# Replacements in an antibody Fv directed at an H-type lectin domain-containing protein

The target is an H-type lectin domain-containing protein from Actinomycetes.

Target sequence, possibly a single domain: MALVVLPHDLRVSGTLKAGNIASGLLRIVPTPNTPTSMAVTGLNLAGAGAVRAWATANTLVPGSTVVEVSVSDPTSTGFTVVVYRTNDTVTLVRWIAIRDRE

Starting Fv, numbered sequentially along each chain: VH: QVQLVQSGAEVKKPGSSVKVSCKASGGTSHFYATIWVRQAPGQGLEWMGRILLLSGKTNYAQKFQGRVTITADKSTTTAYMELSSLRSEDTAVYYCARWGSVPEKGIWSDWGQGTLVTVSS VL: DIQMTQSPSTLSASVGDRVTITCRASQSISNNLAWYQQKPGKAPKLLIYKASNLASGVPSRFSGSGSGTEFTLTISSLQPDDFATYYCQQYRSSSWTFGQGTKLEIK

Predicted structure:
Amino acid sequence: MALVVLPHDLRVSGTLKAGNIASGLLRIVPTPNTPTSMAVTGLNLAGAGAVRAWATANTLVPGSTVVEVSVSDPTSTGFTVVVYRTNDTVTLVRWIAIRDRE
Amino acid sequence: QVQLVQSGAEVKKPGSSVKVSCKASGGTSHFYATIWVRQAPGQGLEWMGRILLLSGKTNYAQKFQGRVTITADKSTTTAYMELSSLRSEDTAVYYCARWGSVPEKGIWSDWGQGTLVTVSS
Amino acid sequence: DIQMTQSPSTLSASVGDRVTITCRASQSISNNLAWYQQKPGKAPKLLIYKASNLASGVPSRFSGSGSGTEFTLTISSLQPDDFATYYCQQYRSSSWTFGQGTKLEIK
Repeated sequence: MALVVLPHDLRVSGTLKAGNIASGLLRIVPTPNTPTSMAVTGLNLAGAGAVRAWATANTLVPGSTVVEVSVSDPTSTGFTVVVYRTNDTVTLVRWIAIRDRE
Repeated sequence: QVQLVQSGAEVKKPGSSVKVSCKASGGTSHFYATIWVRQAPGQGLEWMGRILLLSGKTNYAQKFQGRVTITADKSTTTAYMELSSLRSEDTAVYYCARWGSVPEKGIWSDWGQGTLVTVSS
Repeated sequence: DIQMTQSPSTLSASVGDRVTITCRASQSISNNLAWYQQKPGKAPKLLIYKASNLASGVPSRFSGSGSGTEFTLTISSLQPDDFATYYCQQYRSSSWTFGQGTKLEIK
């Protein structure tokens, strides 16, 4: 597809849908004191470049109880989220993934 | 499937340090903790500590605080355990293991072959 | 630290016997308990996790039960390959602890 270059600021008063951007929510039931992995799958990120992903837990106990939230192996179809938590409380993880154009 | 291969046996003098390596080979890059456990001759298993693969965060058993250092190199899939100020009672087989969970598949655990460390005068 | 106490320390049994090994925790660990088998000169092998779930490749003659502070490992019909030392281990706290072991010997 052709590239459109906008030399000025763009304001979108509605929502933006971009084929190279996805976001969502994972519901992870951790094993206590054990890295617990869950995949985000079913993505179809547009572009030809590297995929970048970020994740964070919706938690009131960061650091002490939710010790680690990590992302690994991003591709255009998915990536992996890892939670290390000291107990087995359900942990909601919000994520975003973006693929570079080139 | 996955093999954890540890460095060879060592003989050390009291007061010295030892560094045991643990390399994962033939496996996939799953997300895990590397656990270190030792076993003195004729004795049971004793947990020493663990390192989280992705963050490098460590947690040590209280008994070994100040003497043990666990590190990892993600690029070579190798973990290391260093124990300083060795005494005769540190003579043991030292094991590494991987520990991780995938919901719906459960807990998986792989162990290295063990490394005998002998501390003698 | 959570102390784990196994009984008996040594158990003599014959092939075909049903054997039971008990593990007690000094405080509740819910179901965060694992059982391991170790043969002389070998690394431990995970048998049971979450108190009752069989690890992959473990024969169905092995079973685990319990919750809270008291747990059992049962071998329903002992085979020659089962003579080994068995350990329980809690992962409820960030500091793991093992039971002292139960040596299962041929009678």

All structures and binding effects described here come from computation, not experiment.

## 1. Heavy-chain position 99

Changing heavy-chain tryptophan 99 to arginine is expected to hurt binding severely. In the starting design, this CDR-H3 tryptophan lies against target Thr34 and hydrogen-bonds to it. With arginine, no reliable complex is predicted, which suggests that a flexible, charged side chain cannot stand in for the ring in these surroundings. The starting Fv remains the working design.

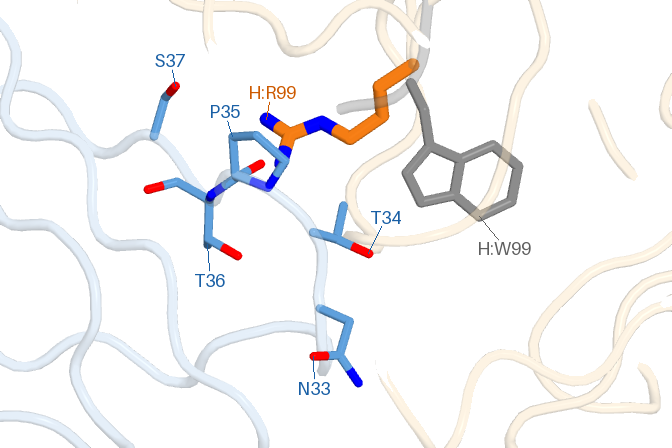
Heavy-chain tryptophan 99 (gray) to arginine (orange), overlaid on the earlier pose, with target Asn33 through Ser37 in blue. Only one of the repeated predictions is pictured each time, with dashes for its possible hydrogen bonds; the text follows the consensus of the predictions, so the two can differ.

## 2. Heavy-chain position 103

Heavy-chain proline 103 to serine is expected to hurt. The CDR-H3 proline rests on target strand residues Thr36 and Met38, whereas the serine variant cannot be placed with confidence. Loss of the ring's nonpolar surface is a plausible cause, and proline stays.

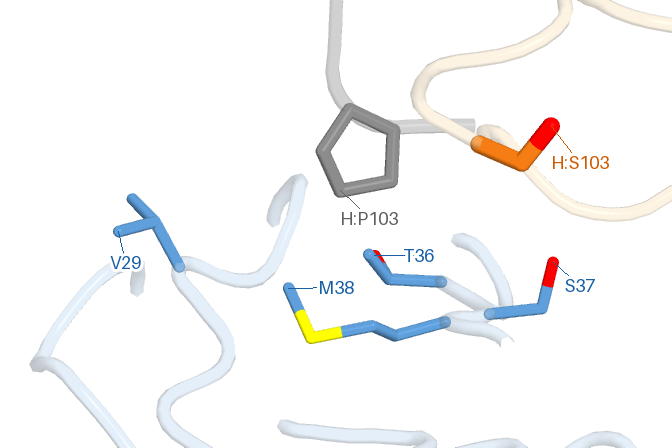
Heavy-chain proline 103 to serine, beside target Val29, Thr36, Ser37 and Met38.

## 3. Heavy-chain positions 54 and 55, light-chain position 96

This step combines heavy-chain leucine 54 to histidine, heavy-chain serine 55 to asparagine and light-chain tryptophan 96 to glutamine, with little expected effect. In CDR-H2, His54 gives up leucine's packing on target Ser70 and Val82 for contact and a hydrogen bond with target Glu68, while Asn55 loses serine's bond to that glutamate. Light-chain residue 96 only grazes the target in either form.

Elsewhere, light-chain Arg92 gains a salt bridge to target Asp88, and heavy-chain Lys57 loses its bond to the backbone of target Val67. Gains and losses appear to cancel, and none of the replacements is kept.

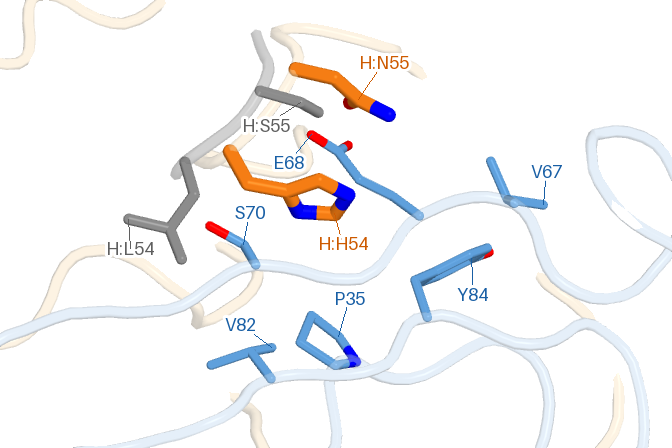
Heavy-chain leucine 54 to histidine and serine 55 to asparagine, near target Glu68, Ser70 and Val82.

## 4. Heavy-chain position 104

The replacement of heavy-chain glutamate 104 with glycine is expected to help. Neither residue makes a lasting target contact, so direct interactions do not explain the result, although heavy-chain Phe31 gains contact with target Ser37. Glycine may let CDR-H3 settle more easily, or removing the charge may matter. Gly104 enters the working design.

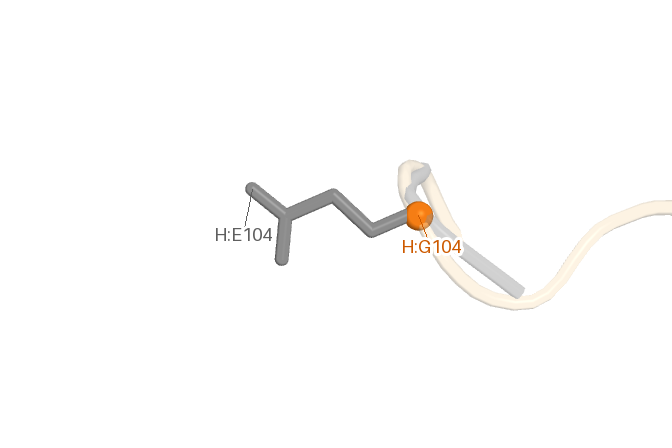
Heavy-chain glutamate 104 to glycine, with no target residue near enough to show.

## 5. Heavy-chain position 100, light-chain positions 32 and 93

Together, heavy-chain glycine 100 to tyrosine, light-chain asparagine 32 to tyrosine and light-chain serine 93 to asparagine are expected to help. Heavy-chain Tyr100 lies against target Pro35, which glycine only brushed. In CDR-L1, Tyr32 retains asparagine's contact with target Pro32, extends to target Thr31 and Asp88, and hydrogen-bonds to the aspartate. Light-chain residue 93 loses its backbone hydrogen bond to target Asn33.

Aromatic rings often pair well with exposed prolines, which may account for the gain, though no single replacement can be credited. All three are carried forward.

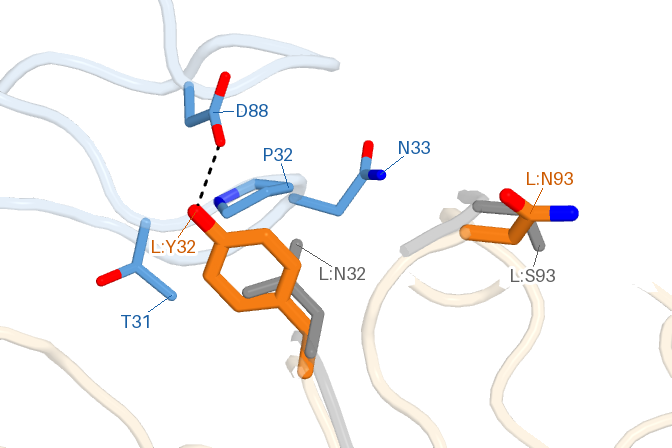
Light-chain asparagine 32 to tyrosine and serine 93 to asparagine, with target Thr31, Pro32, Asn33 and Asp88.

## 6. Heavy-chain positions 29 and 99, light-chain position 94

Heavy-chain serine 29 to histidine, heavy-chain tryptophan 99 to leucine and light-chain serine 94 to tryptophan are jointly expected to hurt a great deal. No dependable binding arrangement emerges. Of the original residues, only heavy-chain Trp99 has substantial contact, with target Thr34, and a leucine side chain cannot supply its hydrogen bond. That loss is a reasonable suspect, but so is the new bulk near target Asn33 from light-chain Trp94. The set is discarded.

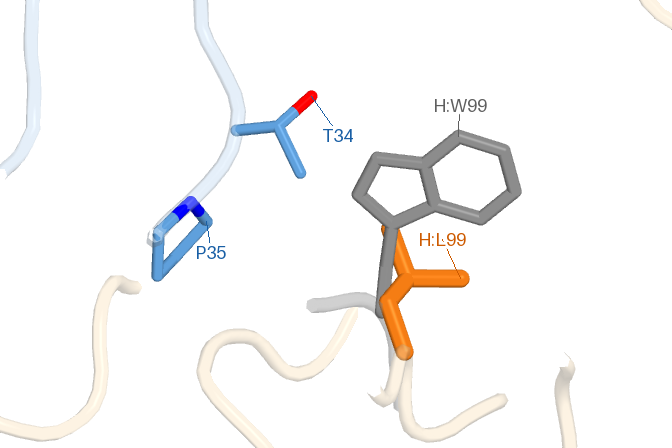
Heavy-chain tryptophan 99 to leucine, overlaid on the earlier pose beside target Thr34 and Pro35.

## 7. Light-chain position 32

Light-chain tyrosine 32 to tryptophan is expected to make little difference. The larger ring still covers target Thr31, Pro32 and Asp88 but lacks the hydrogen bond to Asp88. Aromatic coverage of these loops therefore seems more important than that bond. The working design keeps tyrosine.

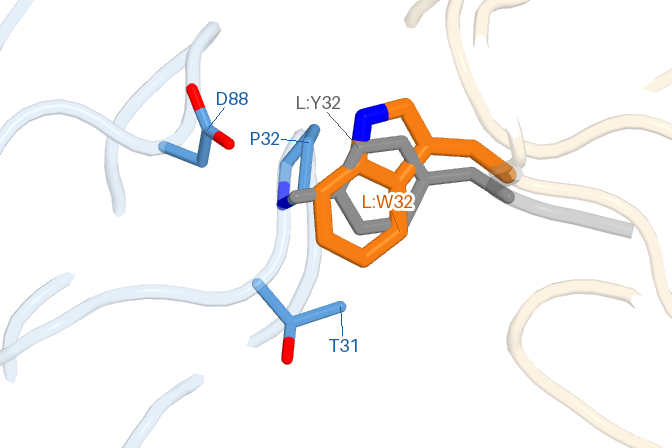
Light-chain tyrosine 32 to tryptophan, alongside target Thr31, Pro32 and Asp88.

## 8. Heavy-chain position 103

Converting heavy-chain proline 103 to glutamine is expected to help. Where proline rested on target Thr36 and Met38, glutamine hydrogen-bonds to the backbone of target Arg27 and Val29 and lies against target Ile28, Val29 and Met38. Its own backbone also bonds with that of target Ser37.

Unlike proline, glutamine has a backbone NH and a long side chain ending in an amide, both of which plausibly suit exposed target backbone. Gln103 is adopted.

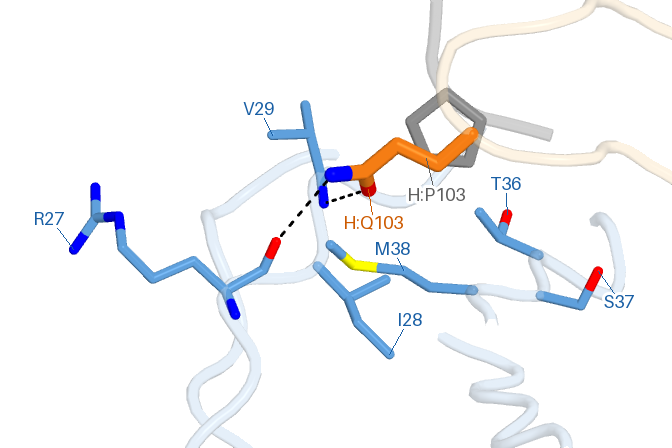
Heavy-chain proline 103 to glutamine, with target Arg27 through Val29 and Thr36 through Met38.

## 9. Heavy-chain position 50

With heavy-chain arginine 50 changed to phenylalanine, predicted binding stays about the same. This CDR-H2 position trades a hydrogen bond to target Tyr84 for packing against it, and light-chain Asn93 gains a backbone bond to target Asn33. The target tyrosine appears to accept either kind of partner. Arginine is retained.

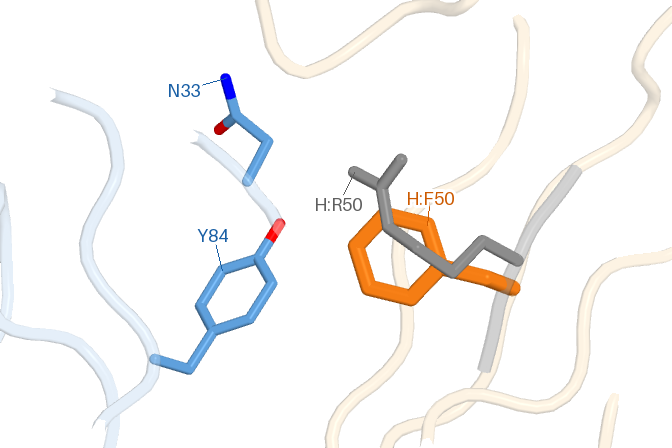
Heavy-chain arginine 50 to phenylalanine, near target Asn33 and Tyr84.

## 10. Heavy-chain position 55

On its own, heavy-chain serine 55 to asparagine is expected neither to help nor to hurt. Serine's hydrogen bond to target Glu68 disappears, leaving asparagine only skimming target Val67 and Glu68. Other shifts may compensate, including new contacts from heavy-chain Arg50 to target Asn33 and Tyr84. The working design is unchanged.

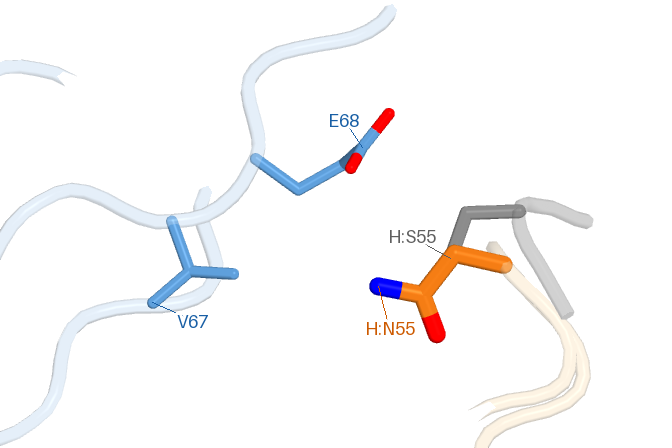
Heavy-chain serine 55 to asparagine, beside target Val67 and Glu68.

## 11. Heavy-chain position 102

Heavy-chain valine 102 to threonine is expected to be roughly neutral. Threonine is similar in shape and adds a hydrogen bond to target Ser37, which valine hardly reaches. The bond may only repay the cost of taking the hydroxyl away from water. Valine stays.

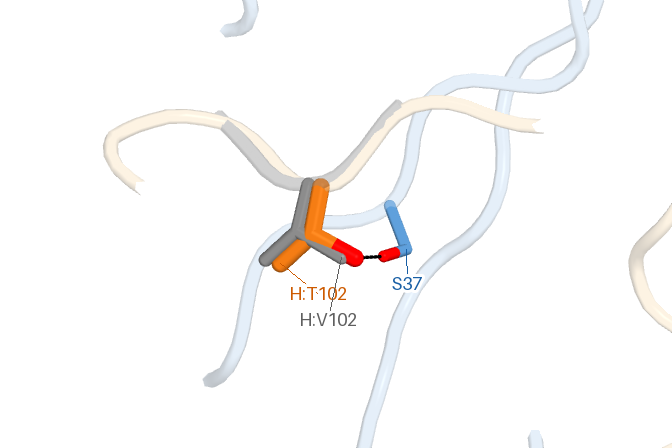
Heavy-chain valine 102 to threonine, next to target Ser37.

## 12. Heavy-chain positions 31, 54 and 109

Three heavy-chain replacements, phenylalanine 31 to isoleucine, leucine 54 to isoleucine and serine 109 to asparagine, leave expected binding essentially unchanged. Ile31 takes over phenylalanine's contact with target Val82. Residue 54 by now only grazes target Glu68 with either side chain, and residue 109 has no stable contact. The similar contacts fit the similar outcome, and the set is not kept.

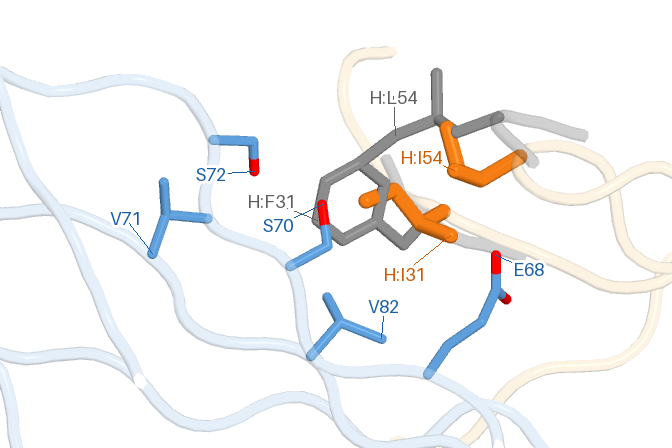
Heavy-chain phenylalanine 31 and leucine 54, each to isoleucine, near target Glu68, Ser70, Ser72 and Val82.

## 13. Heavy-chain positions 54 and 99, light-chain position 96

The combination of heavy-chain leucine 54 to isoleucine, heavy-chain tryptophan 99 to arginine and light-chain tryptophan 96 to leucine is expected to help. Heavy-chain Arg99 reproduces tryptophan's packing and hydrogen bond with target Thr34, while the other two new residues make only glancing contact. Heavy-chain Tyr32 now meets target Pro35 and Val82, as heavy-chain Phe31 leaves Val82.

The same arginine was strongly disfavored in step 1, so its effect evidently depends on context. The smaller light-chain Leu96 may make room for it, or the replacements adopted since then may support it. The contacts do not settle which. All three join the working design.

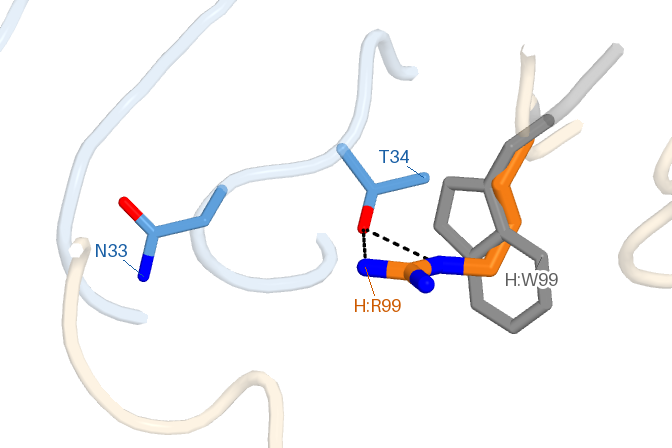
Heavy-chain tryptophan 99 to arginine, with target Asn33 and Thr34.

## 14. Heavy-chain position 100

Switching heavy-chain tyrosine 100 to glutamine is expected to hurt. In the current complex, either residue makes only light contact with target Thr34 and Pro35, so the contacts offer no clear explanation. The ring may help hold CDR-H3 in shape. Tyrosine is kept.

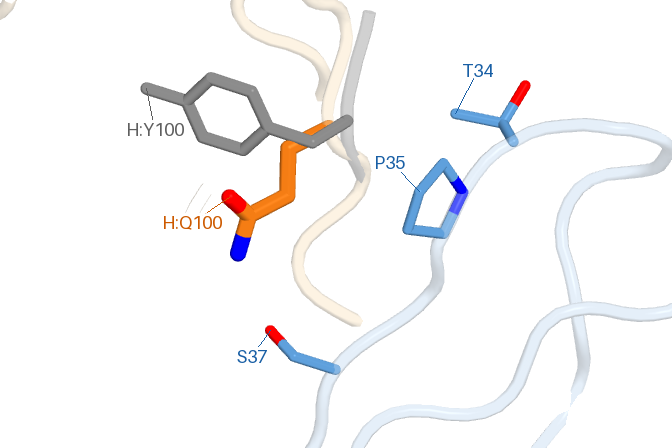
Heavy-chain tyrosine 100 to glutamine, near target Thr34, Pro35 and Ser37.

## 15. Heavy-chain positions 34, 100 and 103

In the heavy chain, threonine 34 to methionine, tyrosine 100 to glycine and glutamine 103 to serine are together expected to hurt severely. Ser103 keeps the bonds to the backbone of target Val29 and Ser37 and touches target Met38, but loses the bond to target Arg27 and the packing on Ile28 and Val29. Heavy-chain residue 34 has no steady target contact in either form, and residue 100 stays marginal. Heavy-chain Tyr32 also withdraws from target Pro35 and Val82. The cost cannot be assigned to one replacement, and all are dropped.

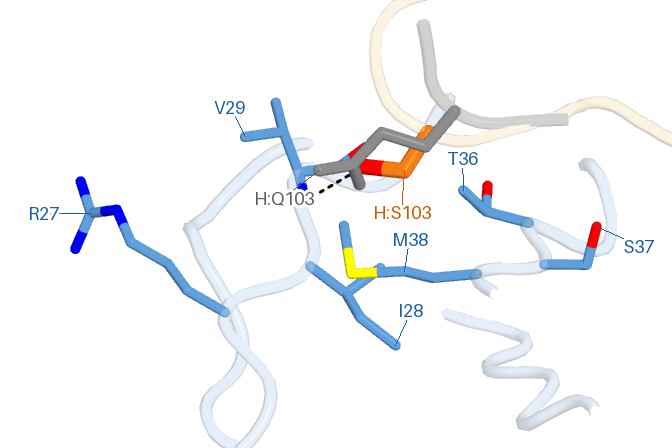
Heavy-chain glutamine 103 to serine in the combined variant, with target Arg27 through Val29 and Thr36 through Met38.

## 16. Heavy-chain position 103

Made alone, heavy-chain glutamine 103 to serine is expected to hurt, though less than the preceding combination. Serine again bonds to the backbone of target Val29 and Ser37 but seems too short to reach target Arg27 and Ile28. The comparison suggests that heavy-chain Met34, Gly100 or both added to the cost in step 15. Glutamine remains.

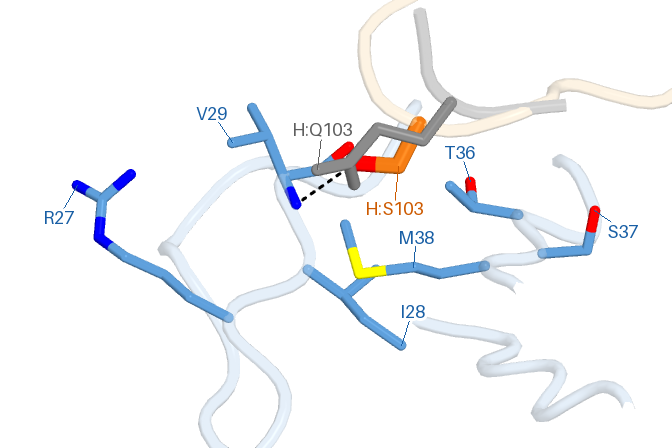
Heavy-chain glutamine 103 to serine alone, beside target Arg27, Ile28, Val29, Ser37 and Met38.

## 17. Heavy-chain position 102

A change from heavy-chain valine 102 to tyrosine is expected to hurt. Tyrosine lies against target Ser37 more fully than valine does, so lost contact is not the explanation. Because threonine was tolerated here, the large ring may crowd or distort the loop. The working design keeps valine.

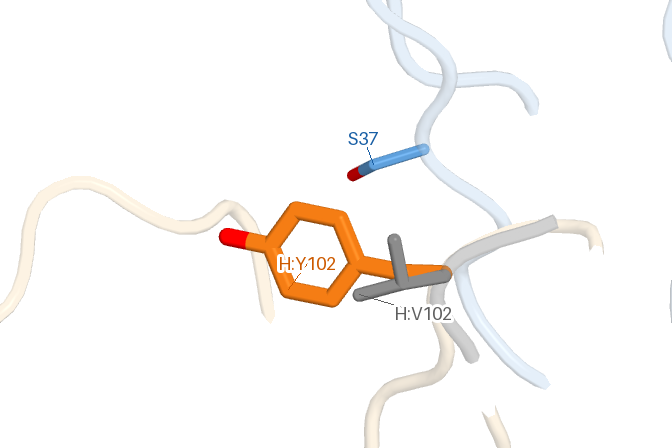
Heavy-chain valine 102 to tyrosine, next to target Ser37.

## The resulting design

The best design overall is the one from step 13, which has a confidently modelled interface and is predicted to bind far better than the start. It carries heavy-chain Ile54, Arg99, Tyr100, Gln103 and Gly104, with light-chain Tyr32, Asn93 and Leu96.

Final Fv: VH: QVQLVQSGAEVKKPGSSVKVSCKASGGTSHFYATIWVRQAPGQGLEWMGRILLISGKTNYAQKFQGRVTITADKSTTTAYMELSSLRSEDTAVYYCARRYSVQGKGIWSDWGQGTLVTVSS VL: DIQMTQSPSTLSASVGDRVTITCRASQSISNYLAWYQQKPGKAPKLLIYKASNLASGVPSRFSGSGSGTEFTLTISSLQPDDFATYYCQQYRNSSLTFGQGTKLEIK

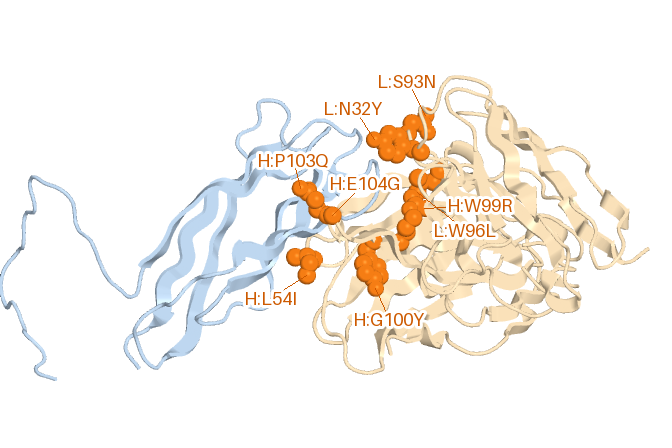
The whole final complex, with the target pale blue, the binder pale orange and side chains that differ from the start as orange spheres.

## What the predictions favor for this target

The predictions favor a CDR-H3 that pairs with the target's backbone. Heavy-chain Ser101 bonds backbone to backbone with target Pro35 and Ser37, and position 103 does best with glutamine, whose long polar side chain reaches the backbone of target Arg27 and Val29. Nearby heavy-chain preferences are tyrosine at 100, a compact residue at 102 and glycine over glutamate at 104. Heavy-chain position 99 favors a side chain that both covers and hydrogen-bonds to target Thr34, with arginine serving only alongside other replacements.

On the light chain, the favored designs set an aromatic residue 32 against target Pro32 and Asp88, while the backbone of residues 91 to 93 holds target Asn33. Heavy-chain Tyr32 and Ala33 cover target Pro35. CDR-H2, which faces target Val67, Glu68 and Tyr84, tolerates the replacements tried at 50, 54 and 55.

On the heavy chain, the predictions argue against serine at 103, a bulky ring at 102, removing the ring at 100, and replacing Trp99 without regard to its neighbors. An added hydrogen bond or contact does not by itself ensure better predicted binding.